Minibinder substitutions against Chthonomonas ADP-ribose pyrophosphatase

The target was ADP-ribose pyrophosphatase from Chthonomonas.

Target sequence: MRAVLAFVFSGGQALLARIRGRGWCVPSGHVEAGETPENAIRREIREEVGASVGHLHLLGHYLLTPPHASPYLAAVYYTSLLSQEAIPEGSESQEARLFPLEAFPTHYYFWDPLVEAVCQYAFQQAAQSPP

Starting binder: MKEEEAYVIFFNFPNKSLSDEQIEELRKVLGKLEEEELKKVGKYEVPEEVLKKLSKKLDEFGVDYAVLERRRKKA

All structures and effects described here were computed, and none was confirmed by experiment.

The first mutant of the binder combined D59Q, A66V and R71H and was predicted to bind about as well as the start. Gln59 rested against target Leu63, and Val66 reached beyond target Tyr62 to Leu114 and Val118, but His71 lost the arginine's hydrogen bond to target Gln128. Gains and losses may have cancelled, and the start remained the running best.

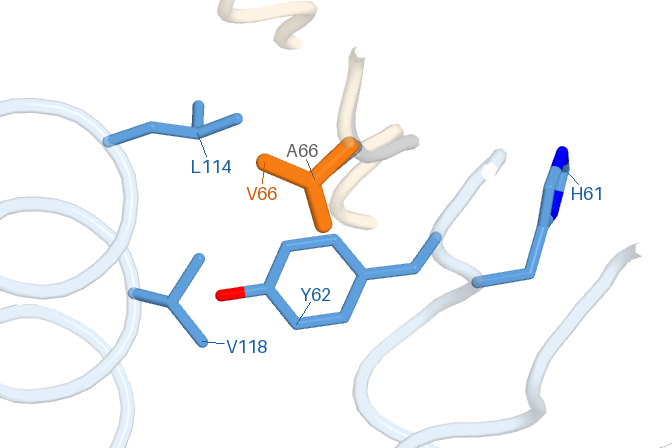
A66V beside target His61, Tyr62, Leu114 and Val118, with the old side chain gray, the new one orange and target residues blue. Dashes in these pictures mark polar contacts in a single prediction; the discussion ignores those that don't recur across predictions.

A66R was predicted to bind worse. Ala66, in the binder's third strand, had lain against target Tyr62, whereas the mutant could not be placed reliably. A long, charged side chain probably suited this largely hydrophobic spot poorly.

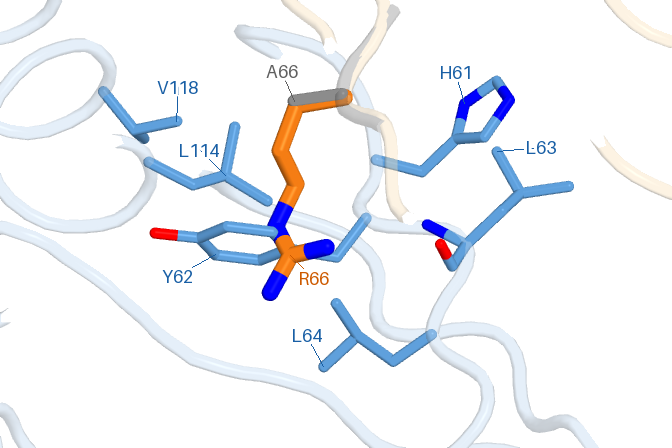
A66R laid onto the earlier pose, near target Tyr62, Leu114 and Val118.

With A66V and V67I, the modelled interface deteriorated. Binder Val67 had paired its backbone with target His61, but no dependable pose remained. Since Val66 had been tolerated in the first mutant, Ile67 was the likelier cause, though it was not tested alone.

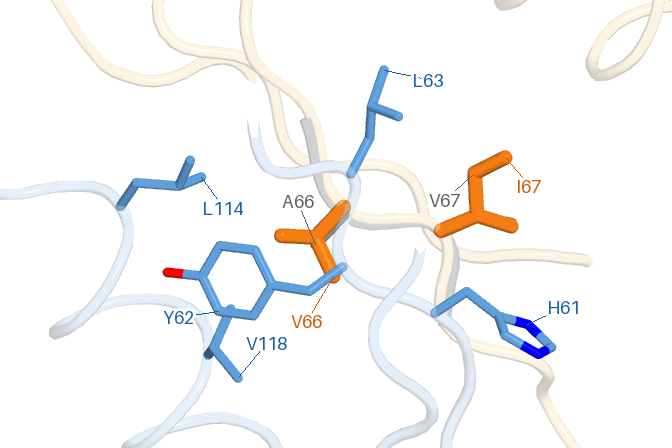
A66V and V67I with target His61, Tyr62 and Leu63.

Y65R was predicted to bind far more weakly. Binder Tyr65 had both packed against target Leu63 and hydrogen-bonded to its backbone. The mutant's placement was uncertain, and arginine was presumably a poor replacement for an aromatic ring lying on a leucine.

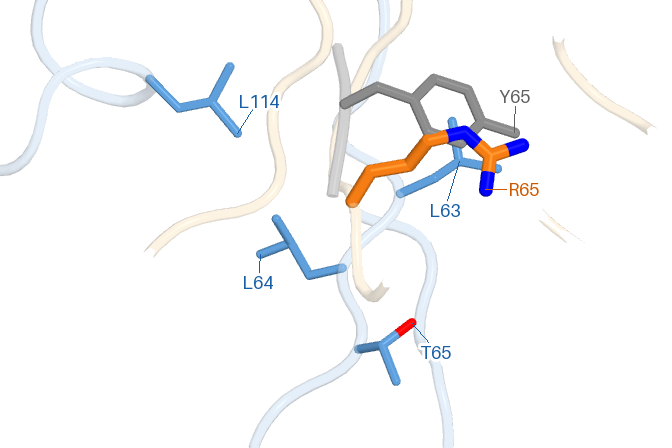
Y65R laid onto the earlier pose, near target Leu63, Leu64 and Thr65.

N12L with D59I improved the modelled interface and became the running best. In the binder's first strand, Leu12 touched target Pro113 and Leu114, where asparagine had reached only Leu114. In its fourth helix, Ile59 settled on target Leu63, which aspartate had only grazed. Binder Gly62 and Asp64 also gained hydrogen bonds to target Thr65. Both substitutions put nonpolar side chains against nonpolar surface, so either could have contributed.

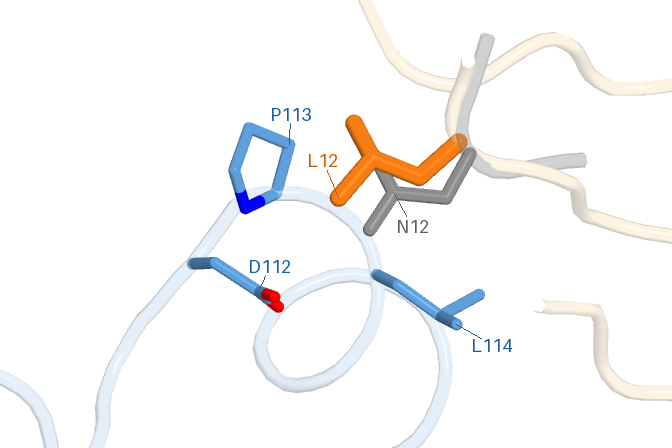
N12L beside target Asp112, Pro113 and Leu114.

Adding V41T, Y65R and R71L gave a mutant predicted to bind far worse. In the running best, Val41 had touched target Pro113 and Leu114, and Arg71 had met target Gln125 and Gln128. No trustworthy pose emerged, and Y65R, already damaging alone, may have been enough to explain the decline.

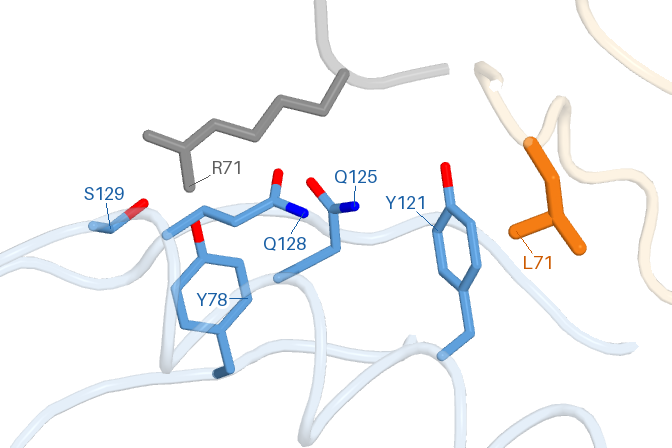
R71L laid onto the earlier pose, near target Tyr121, Gln125 and Gln128.

With A66S and E69L, the modelled interface deteriorated sharply. Binder Ala66 had contacted target Tyr62, and the backbone of binder Glu69 had hydrogen-bonded to target Leu59 and Tyr121. The mutant could not be positioned with confidence, so contacts could not separate the two effects.

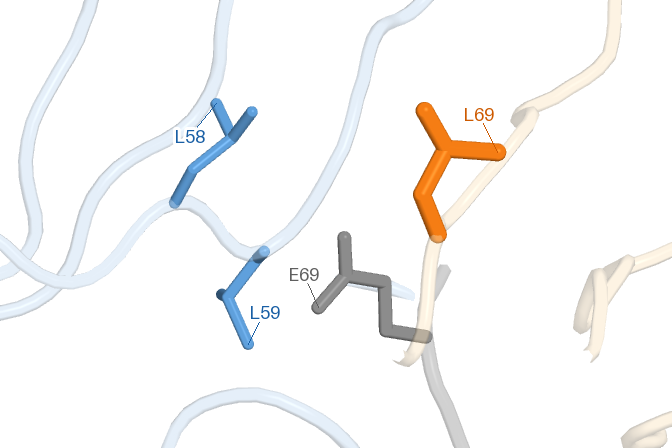
E69L beside target Leu58 and Leu59.

The mutant carrying V8I, E69L and R70K was predicted to bind more tightly and became the running best. Binder Leu69 kept the glutamate's backbone hydrogen bonds and added packing against target Leu58 and Leu59. As before, binder position 8 lay on target Tyr121 and position 70 only brushed it, while the two recently gained bonds to target Thr65 disappeared. The new leucine cluster was a plausible source of the gain, although no mutant isolated it. In hindsight, polar Ser66 was the likelier problem in the preceding mutant.

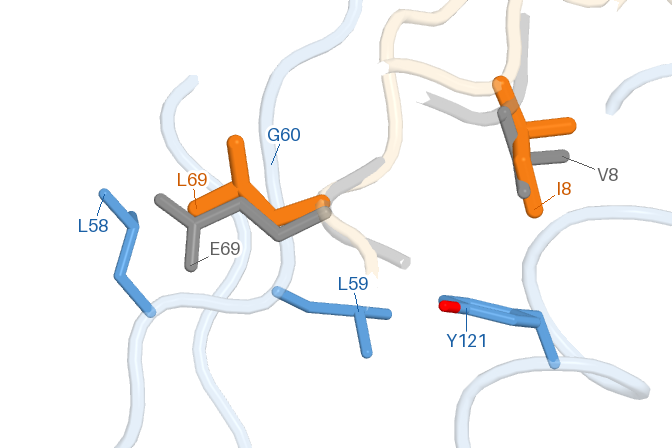
E69L and V8I with target Leu58, Leu59 and Tyr121.

V67L was predicted to bind more weakly. Leucine kept both the backbone pairing and the packing that valine had made with target His61, so the contacts did not explain the result. Valine's greater preference for strands may have mattered.

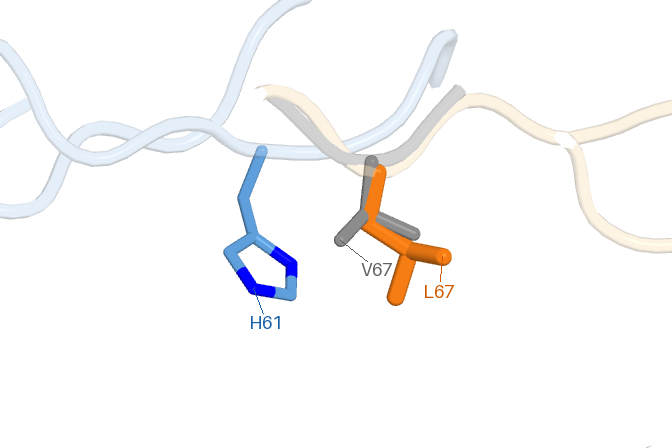
V67L beside target His61.

F10L with V41L was predicted to bind better, and both were carried forward. Binder position 10 exchanged a contact with target Ala117 for one with Leu114. In a binder loop, Leu41 covered target Pro113 and Leu114, where valine had by then reached only Pro113. Together they may have buried target Leu114 more fully.

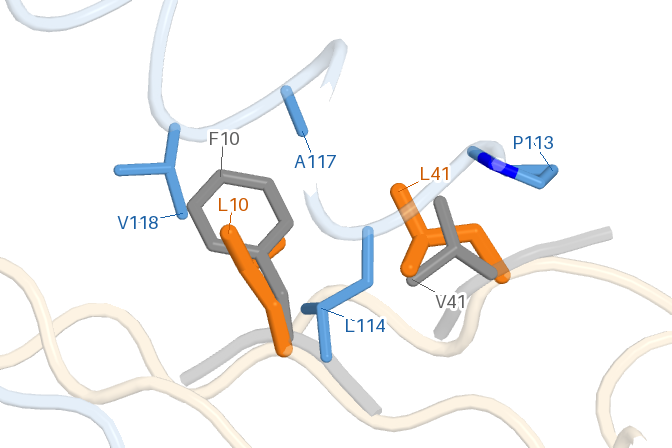
V41L and F10L with target Pro113, Leu114 and Ala117.

The modelled interface deteriorated with Y65F and K70Y. Binder Phe65 retained the tyrosine's contacts with target Leu63, and Tyr70 skimmed target Tyr121 as lysine had. Binder Val67 lost its packing against target His61, but neither that loss nor the outcome could be assigned to one substitution.

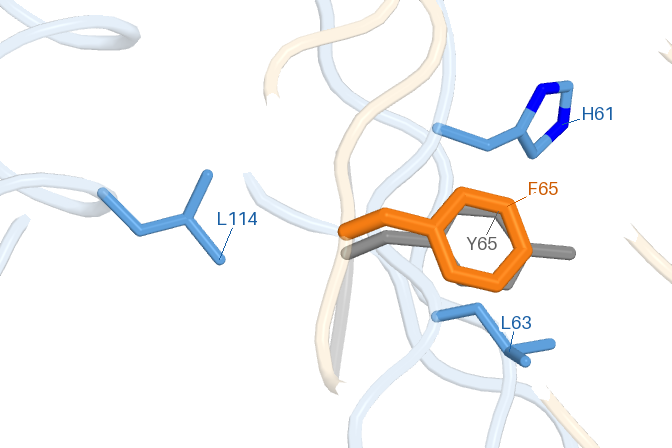
Y65F with target His61, Leu63 and Leu114.

R72P was predicted to bind more tightly and became the running best. Arg72, in the binder's tail, had made no lasting contact, whereas proline nestled against target Leu59, Tyr78 and Gln125. Binder Lys73 and Ala75 gained backbone hydrogen bonds with target Leu58 and Leu56, respectively, although binder Leu68 left target Leu59. Proline probably supplied a compact nonpolar surface while steadying the tail for longer pairing.

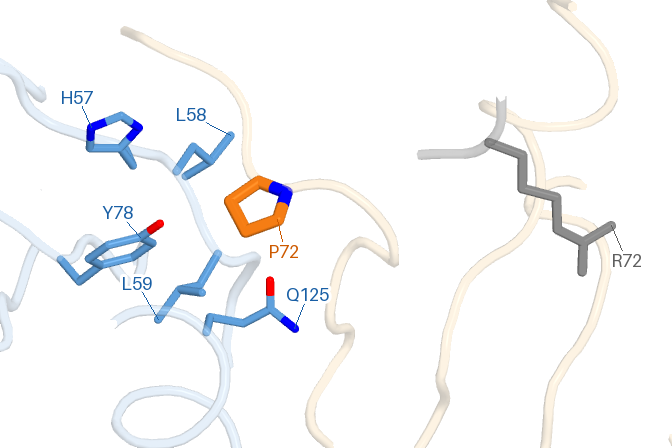
R72P with the old binder laid onto the new pose, near target Leu59, Tyr78 and Gln125.

The combination of S19T, R27A and D64P was predicted to bind far worse. Binder positions 19 and 27 had no stable contact before or after. Binder Asp64 had packed against target Leu64 and hydrogen-bonded to the backbone of Thr65, whereas proline made only glancing contacts. The first strand also sat differently: the running best had used Ile9, Phe11 and Phe13 against target Tyr121, Ala117 and Asp112, and these contacts gave way to ones from binder Ile8 and Leu10.

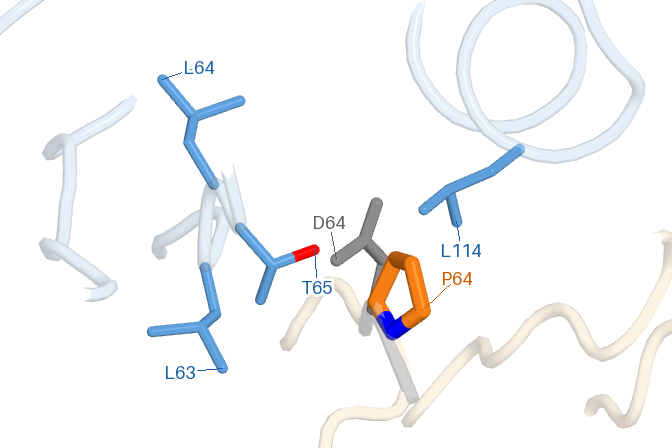
D64P with target Leu63, Leu64, Thr65 and Leu114.

With F11S and P72V, the modelled interface deteriorated greatly. Binder Phe11 had covered target Ala117, and Pro72 had sat against target Leu59, Tyr78 and Gln125. Neither replacement held a contact, and the binder adopted a different pose, perhaps because two separate anchors were removed at once.

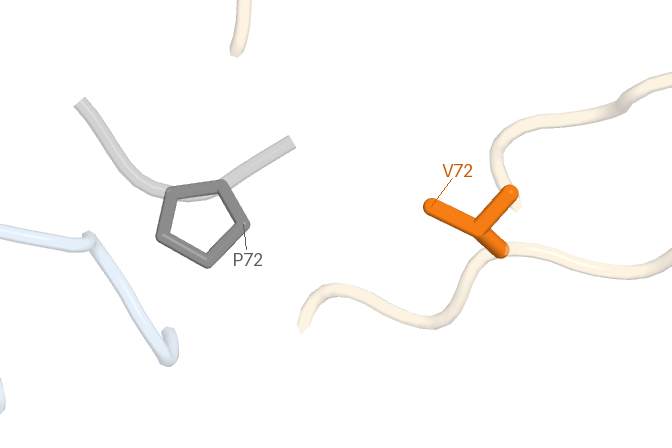
P72V with the old binder laid onto the new pose and no target residue close enough to be drawn.

D64P alone was predicted to bind far more weakly. Proline touched target Thr65 but lacked the aspartate's hydrogen bond to it and its packing against target Leu64. Binder Ile59 also came away from target Leu63. With no amide hydrogen and a constrained backbone, proline probably disturbed this end of the third strand.

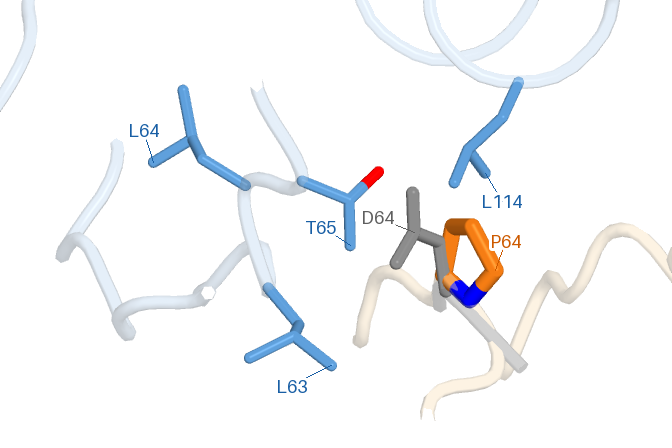
D64P beside target Leu63, Leu64 and Thr65.

N15D with D64P was predicted to bind worse. Binder position 15 lost its faint contact with target Thr65, Pro64 again lacked the hydrogen bond, and first-strand contacts shifted from binder Ile9, Phe11 and Phe13 toward Ile8 and Leu12. The contacts did not show why the decline was smaller than with D64P alone.

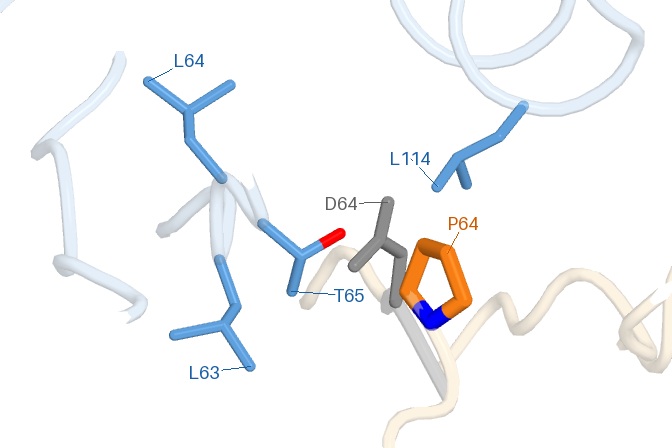
D64P near target Leu64, Thr65 and Leu114.

A mutant with F11I, V67G and K73Q was predicted to bind far worse. The replaced residues had contacted target Ala117, His61 and Leu58, respectively, and no reliable pose was found without them. A flexible glycine within the pairing strand was a plausible cause, though the other substitutions could have contributed.

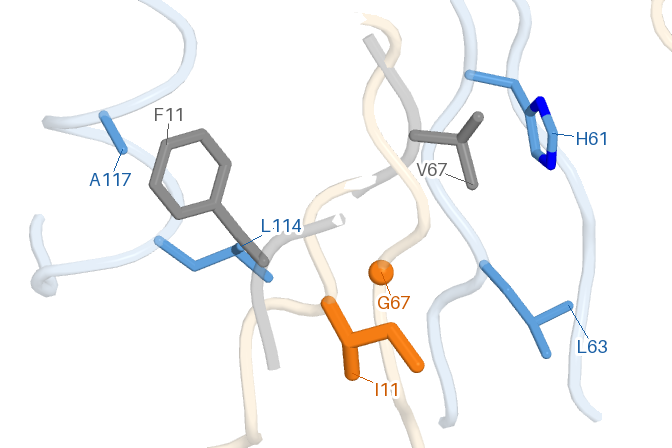
V67G and F11I laid onto the earlier pose, near target His61 and Ala117.

The best design overall was the one obtained on adding R72P. It carried V8I, F10L, N12L, V41L, D59I, E69L, R70K and R72P, had a confidently modelled interface, and was predicted to bind far better than the start.

Final binder: MKEEEAYIILFLFPNKSLSDEQIEELRKVLGKLEEEELKKLGKYEVPEEVLKKLSKKLIEFGVDYAVLLKRPKKA

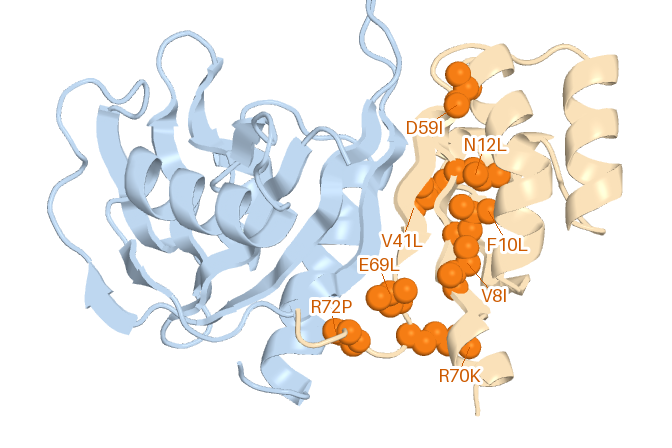
The whole final complex, with the target pale blue, the binder pale orange and side chains that differ from the start as orange spheres.

The predictions favored a binder that paired its backbone along the target from Leu56 to Leu63, using binder positions 65, 67, 69, 73 and 75. Along this stretch of the binder they preferred a hydrogen-bonding aspartate at 64, tyrosine at 65, a small nonpolar residue at 66, valine at 67, leucine at 69 and proline at 72. They also favored hydrophobic cover around the pairing: binder Ile59 on target Leu63, binder Leu41 and Phe13 on target Pro113 and Leu114, binder Phe11 on target Ala117, and binder Ile9 and Leu68 on target Tyr121. The first-strand assignments were less certain, since they varied between models. The predictions disfavored proline at binder position 64, arginine at 65 or 66 and leucine at 67, and, on the evidence of combined substitutions only, serine at 66, isoleucine or glycine at 67 and the loss of binder Phe11.